A surface that mixes acidic side chains with hydrophobic ones poses a chemical problem: a binder has to cover the oily parts without stranding charges away from water. Here that surface is a mostly helical site on a DUF3791 domain-containing protein from Clostridium tagluense, and the binder is a nanobody.

Target sequence: MEDRQYFLIWCIEAVKRIKGISGSRVYNKLKECDCLKFIIDNYEVIHSESEEYIVEDIVEFCKNRGVLFK

Starting nanobody: EVQLVESGGGLVQPGGSLRLSCAASGGTSSSNSMGWFRQAPGKEREFVAAIHWDRGRTAYADSVKGRFTISADNSKNTAYLQMNSLKPEDTAVYYCAKGVSFLFDDWGQGTLVTVSS

Backbone model:
Amino acid sequence: MEDRQYFLIWCIEAVKRIKGISGSRVYNKLKECDCLKFIIDNYEVIHSESEEYIVEDIVEFCKNRGVLFK
Amino acid sequence: EVQLVESGGGLVQPGGSLRLSCAASGGTSSSNSMGWFRQAPGKEREFVAAIHWDRGRTAYADSVKGRFTISADNSKNTAYLQMNSLKPEDTAVYYCAKGVSFLFDDWGQGTLVTVSS
């Protein structure tokens, strides 16, 4: 199991907690805007940020691609 | 369509300095971060530095901390990488990237930096 894969799972859980939506909805939204790939590809940059910053980064990236977390 | 143009690469002696520039043009109004990555021959691309200009956040790879400084001029849609105390292992093609909140999705063509020992 790679650190990047653990980080991706952690990101899904963080968005779930902060946005108050189910994990499957989080996963589907991240998949819709291709964010799962970019979390992995940008792991070296984002993994040491605070939980709040990481969730903000994800939400802002998805919003830029037309995917909203209501 | 976003275009990213890197400049400032070249040949430099160990211990020397270079300043790279990356100018962005096109649909950039939603972008709020820029970064530098590098790829040496036969190696995978690696992160170097990033800046989120709306929030003032920066990040650096451990291998460049204290030697490289990233900065941005948002009015010019330009990021800079000041590289000091250069080492032969810094030799690579340096790529500029831009994106939203350190999730980079647009890339430049690259500029070659050669540090000869």
């Amino acid at each position: 199991m790679e650190d990047r894969q653990y980080f991706l799972i952690w990101c899904i859980e963080a968005v779930k907690r902060i946005k108050g939506i189910s994990g499957s909805r989080v996963y589907n939204k991240l998949k819709e805007c291709d964010c799962l790939k970019f979390i992995i590809d940008n792991y070296e940059v984002i993994h040491s940020e605070s939980e709040e910053y990481i969730v903000e980064d994800i939400v802002e990236f998805c919003k830029n691609r037309g995917v909203l977390f209501k | 369509e976003v275009q990213l143009v890197e400049s400032g690469g070249g040949l430099v002696q160990p211990g020397g300095s270079l300043r790279l520039s990356c100018a962005a043009s096109g649909g950039t109004s939603s972008s709020n971060s820029m970064g530098w990555f590098r790829q040496a021959p036969g190696k995978e691309r690696e992160f170097v530095a990033a800046i989120h200009w709306d929030r003032g956040r920066t990040a650096y790879a451990d291998s460049v901390k204290g030697r490289f400084t990233i900065s941005a001029d948002n009015s010019k849609n330009t990021a800079y990488l000041q590289m000091n105390s250069l080492k032969p292992e810094d030799t690579a093609v340096y790529y500029c990237a831009k994106g939203v909140s350190f999730l980079f999705d647009d890339w430049g063509q690259g500029t070659l930096v050669t540090v000869s020992s």

All structures and binding effects described here are computed, and none is measured. Residues are numbered sequentially along each chain, not by an antibody scheme. Each step makes one or two replacements in the incumbent, the best nanobody so far, and compares the variant with it.

In the nanobody's CDR3, F102 rests on target V45, and L103 nestles among target F38, N42, I46 and F61. What do F102->L and L103->R do together?

Result: Predicted affinity falls, and the variant has no reliable pose. Burying arginine among hydrophobic residues could be costly, though either replacement may be responsible.

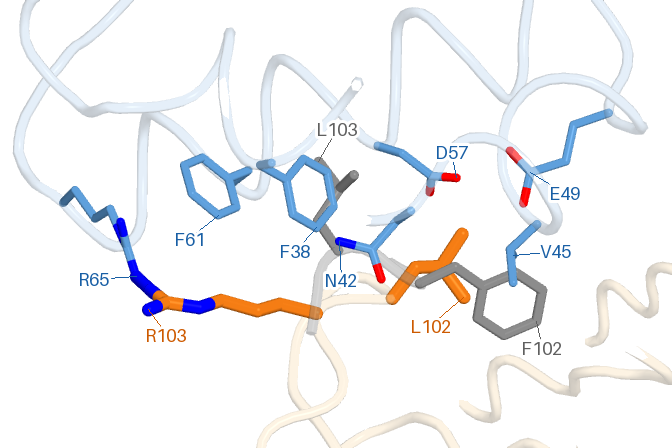
F102->L and L103->R near target F38, V45 and F61, with old side chains gray, new ones orange and target residues blue. The close-ups each come from a single predicted structure, whose polar contacts are dashed; the text goes by what most predictions agree on, which may be fewer bonds.

S30, in CDR1, hydrogen-bonds to target N64. How does S30->N fare?

Result: The prediction is about level, so serine stays. Asparagine lies against N64 without the hydrogen bond, suggesting that this bond matters little.

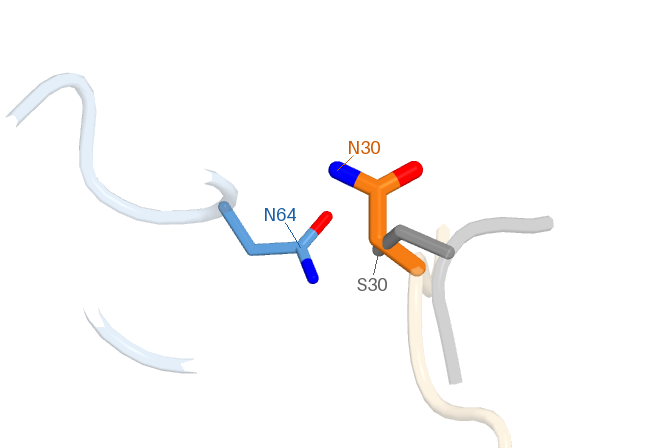
S30->N beside target N64.

CDR3's F104 touches target V45 and hydrogen-bonds through its backbone to target N42. What follows from F104->T?

Result: The replacement is expected to hurt, and the pose becomes uncertain. Threonine retains the backbone groups, so the loss of the ring is a plausible cause.

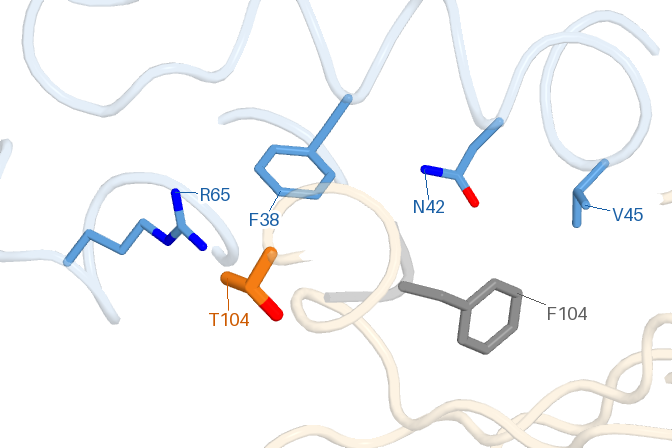
F104->T, overlaid on the earlier pose, with target F38, N42 and V45.

What happens when L103->Y puts an aromatic ring in leucine's place among target F38, N42, I46 and F61?

Result: The variant is a poorer predicted binder and cannot be placed with confidence. The space may suit leucine's shape better than a longer, rigid side chain with a polar tip.

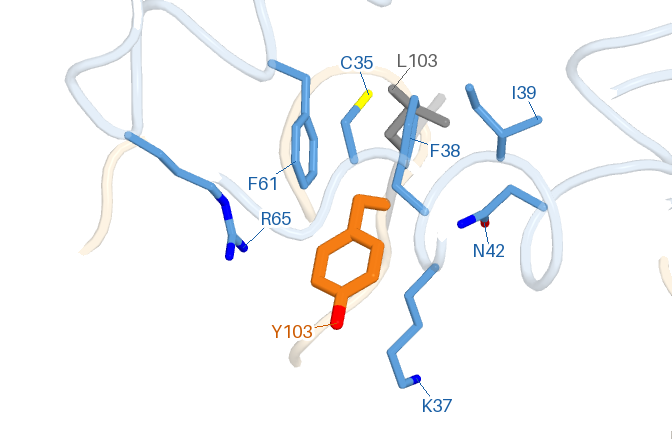
L103->Y with target F38, N42 and F61.

In CDR2, R55 lies along target E56 and forms salt bridges with it and E60. What comes of R55->A combined with F102->V, at the contact with target V45?

Result: The pair comes out behind in the prediction, with no dependable pose. It removes both a complementary charge and hydrophobic surface, and the two costs cannot be separated.

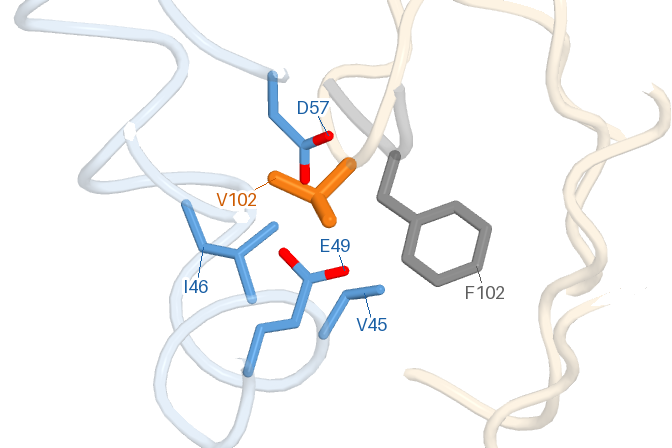
F102->V, overlaid on the earlier pose, with target V45 and I46.

R57, also in CDR2, forms salt bridges with target E49 and D57 and leans on Y53. What is the effect of R57->F?

Result: This is expected to be a weaker binder, and its placement is unresolved. A phenyl ring could in principle meet Y53, but it cannot pair with the two acids.

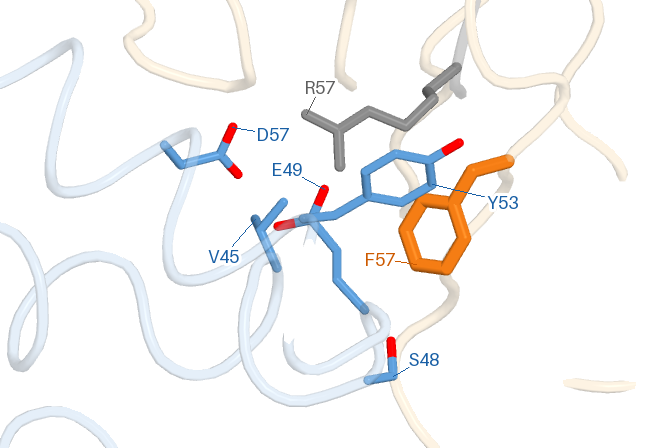
R57->F with target E49, Y53 and D57.

How does F104->K compare, putting a positive charge where phenylalanine meets target V45 and N42?

Result: Predicted affinity drops, and no trustworthy pose emerges. As with threonine, the missing ring may be to blame, whatever the target's acidity offers a lysine.

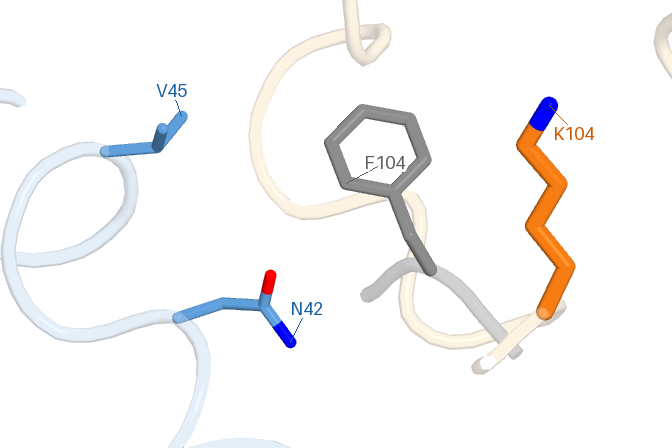
F104->K with target N42 and V45.

CDR3's D105 sits against target F38 and forms a salt bridge with target R65. What does D105->S do?

Result: It is expected to help greatly, and the variant becomes the incumbent. Serine keeps the F38 contact and gives up the salt bridge. A neutral residue is probably easier to hold against an aromatic ring, and it lessens repulsion from an acidic target.

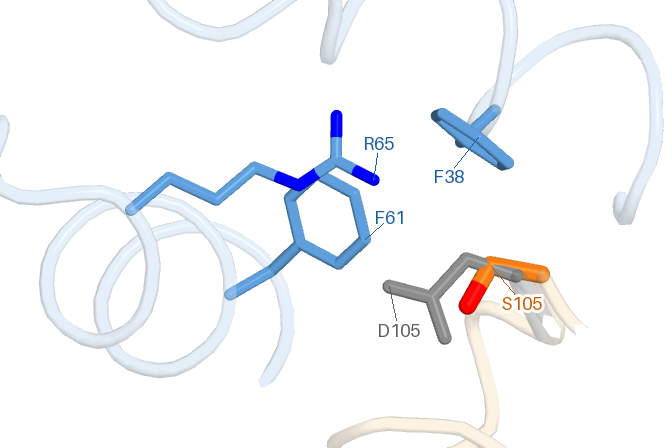
D105->S with target F38, F61 and R65.

In the incumbent, CDR3's S101 touches target D57 and hydrogen-bonds to target E60. How does S101->A turn out?

Result: Predicted affinity rises, and alanine is carried forward alongside S105. It still touches D57, while the nanobody's R55 regains a salt bridge to E60 that the previous incumbent lacked. Removing the hydroxyl may free E60 for a charged partner.

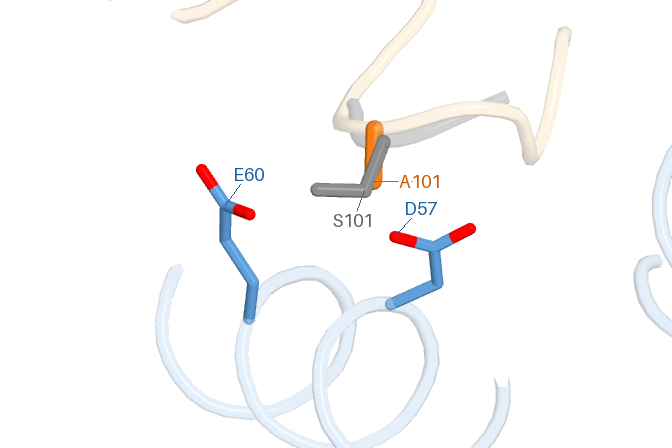
S101->A with target D57 and E60.

What does R57->S do at the position that reaches target E49, Y53 and D57?

Result: The variant comes out far behind in the prediction. Serine makes no lasting contact. The nanobody's R55 takes over all three partners, but both it and the nanobody's H52 lose their bonds to target E60. One arginine apparently cannot cover the whole acidic patch.

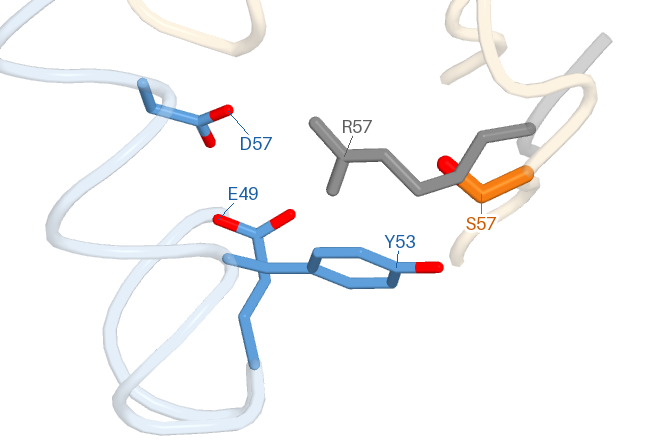
R57->S with target E49, Y53 and D57.

S30 hydrogen-bonds to target N64. What about S30->T, which adds a methyl group?

Result: Predicted affinity is essentially unchanged, and the incumbent stands. Threonine makes the same hydrogen bond, and its methyl seems to add little.

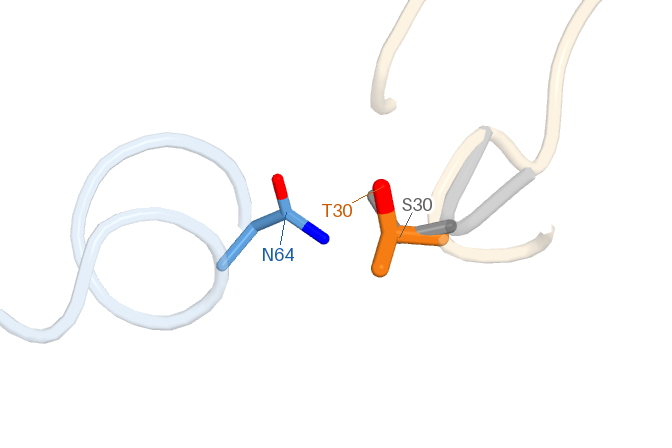
S30->T beside target N64.

L103 contacts target F38, N42, I46 and F61, while F104 now rests on both N42 and V45 and keeps its backbone bond. How do L103->G and F104->L fare together?

Result: They are expected to hurt badly, leaving no credible pose. Glycine would empty leucine's niche and loosen the loop, but the lost ring may also contribute.

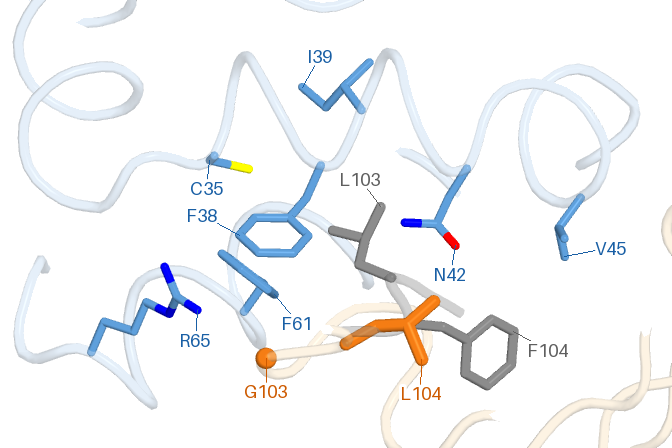
L103->G and F104->L, overlaid on the earlier pose, with target F38, N42, V45 and F61.

With S30 bonded to target N64 and A101 against target D57, what follows from S30->T plus A101->H?

Result: This is a much poorer predicted binder, with an uncertain pose. Since S30->T alone makes little difference, histidine is the likely cause, perhaps by crowding D57 and E60.

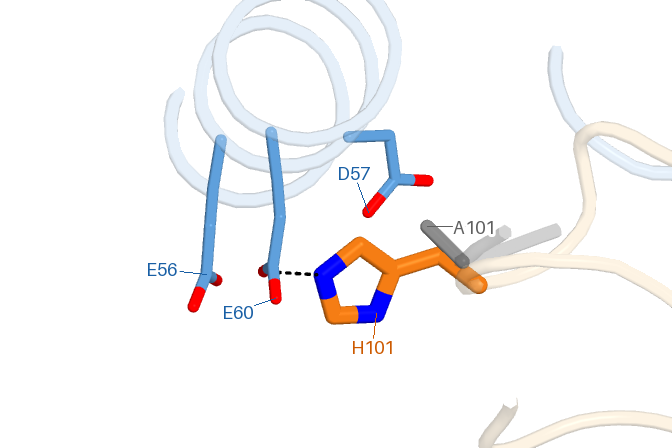
A101->H with target E56, D57 and E60.

What happens with L103->F, among target F38, N42, I46 and F61, paired with F104->E, beside target N42 and V45?

Result: Predicted affinity falls steeply, and the model settles on no clear pose. A ring may fit poorly at 103, as tyrosine suggests, and glutamate brings negative charge to an acidic target. Their shares are unknown.

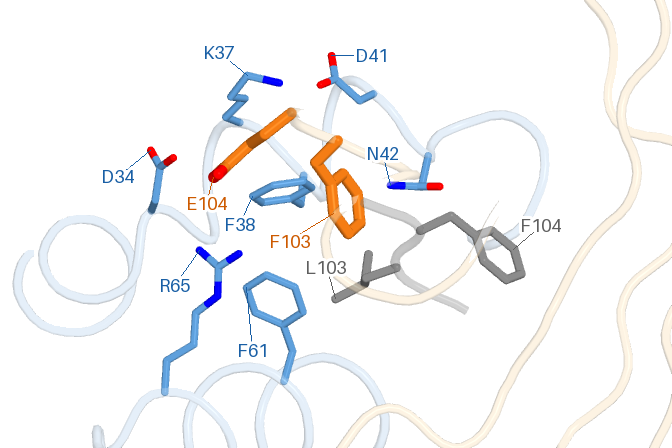
L103->F and F104->E, overlaid on the earlier pose, with target F38, D41, N42 and F61.

F102 and F104 both touch target V45, and F104 also engages N42. What is the effect of F102->K with F104->S?

Result: The variant is expected to be a far weaker binder and lacks a convincing pose. Exchanging both rings for polar groups probably uncovers V45, though neither replacement is isolated.

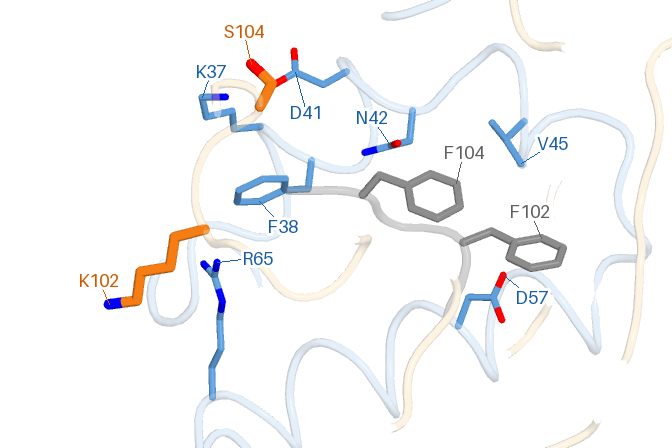
F102->K and F104->S, overlaid on the earlier pose, with target N42, V45 and D57.

In CDR2, A50 has no consistent target contact, and H52 hydrogen-bonds to target E60. What comes of A50->G and H52->Y?

Result: The pair comes out ahead in the prediction and joins the incumbent. G50 makes no steady contact either, and Y52 only grazes target D57 and E60. R57 gains a salt bridge to target E56, while R55 loses its bridge to E60, L103 leaves target F38, and F104 stops resting on target N42. These shifts do not clearly explain the gain, and neither replacement can be credited alone.

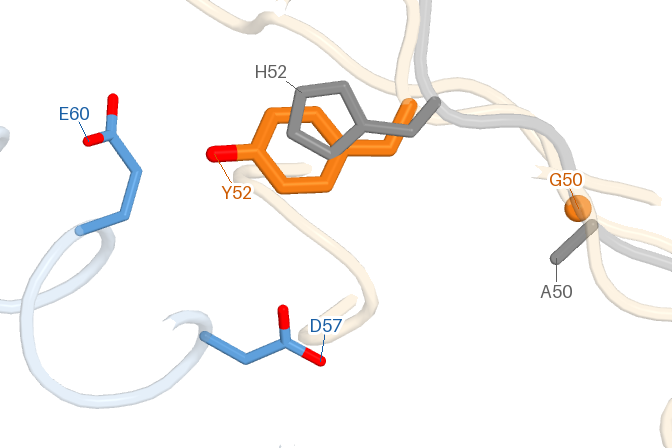
A50->G and H52->Y with target D57 and E60.

F104's remaining contact is its backbone hydrogen bond to target N42. How does F104->I fare?

Result: Predicted affinity falls sharply and the pose is in doubt, so phenylalanine stays. The contacts do not account for this. Since polar, charged and hydrophobic substitutes all hurt in the prediction, the ring may support the loop's shape.

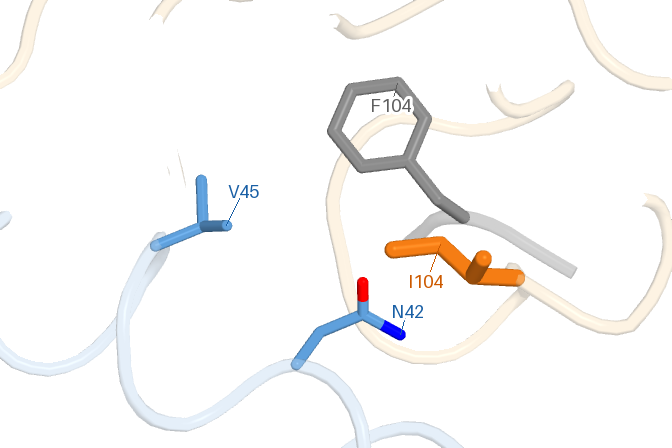
F104->I, overlaid on the earlier pose, with target N42 and V45.

The best design overall carries A50->G, H52->Y, S101->A and D105->S. It is a far better predicted binder than the start, with a confidently modelled interface.

Final nanobody: EVQLVESGGGLVQPGGSLRLSCAASGGTSSSNSMGWFRQAPGKEREFVAGIYWDRGRTAYADSVKGRFTISADNSKNTAYLQMNSLKPEDTAVYYCAKGVAFLFSDWGQGTLVTVSS

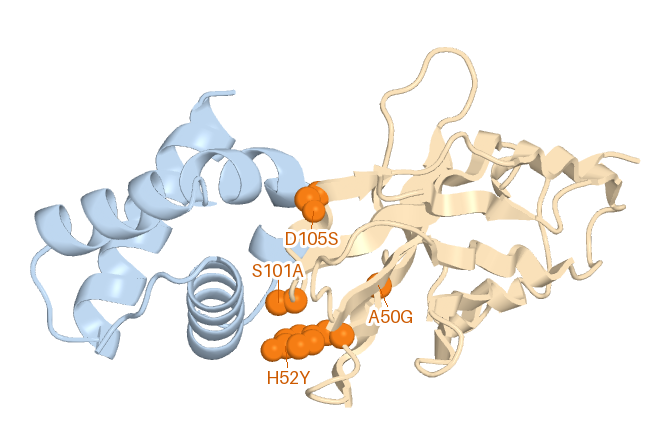
The whole final complex, with the target pale blue, the nanobody pale orange and side chains that differ from the start as orange spheres.

The predictions favor a hydrophobic CDR3 flanked by positive charge from CDR2. They call for leucine at 103 against target N42, I46 and F61, and phenylalanine at 104 with its backbone bonded to target N42. Arginine at 57 serves target E49, Y53, E56 and D57. F102 on target V45 and R55 on target E56 look worth keeping, although each is only tested in pairs. V100 and framework F47 add hydrophobic contact and N32 bonds to target E60, but these are untested.

Small, neutral side chains are favored at 101 and 105, alanine and serine respectively, and G50 with Y52 is favored as a pair. Position 30 accepts serine, threonine or asparagine. The predictions argue against bulk at 101, aromatic rings at 103, losing the ring at 104 or the arginine at 57, and aspartate at 105, even though it can form a salt bridge.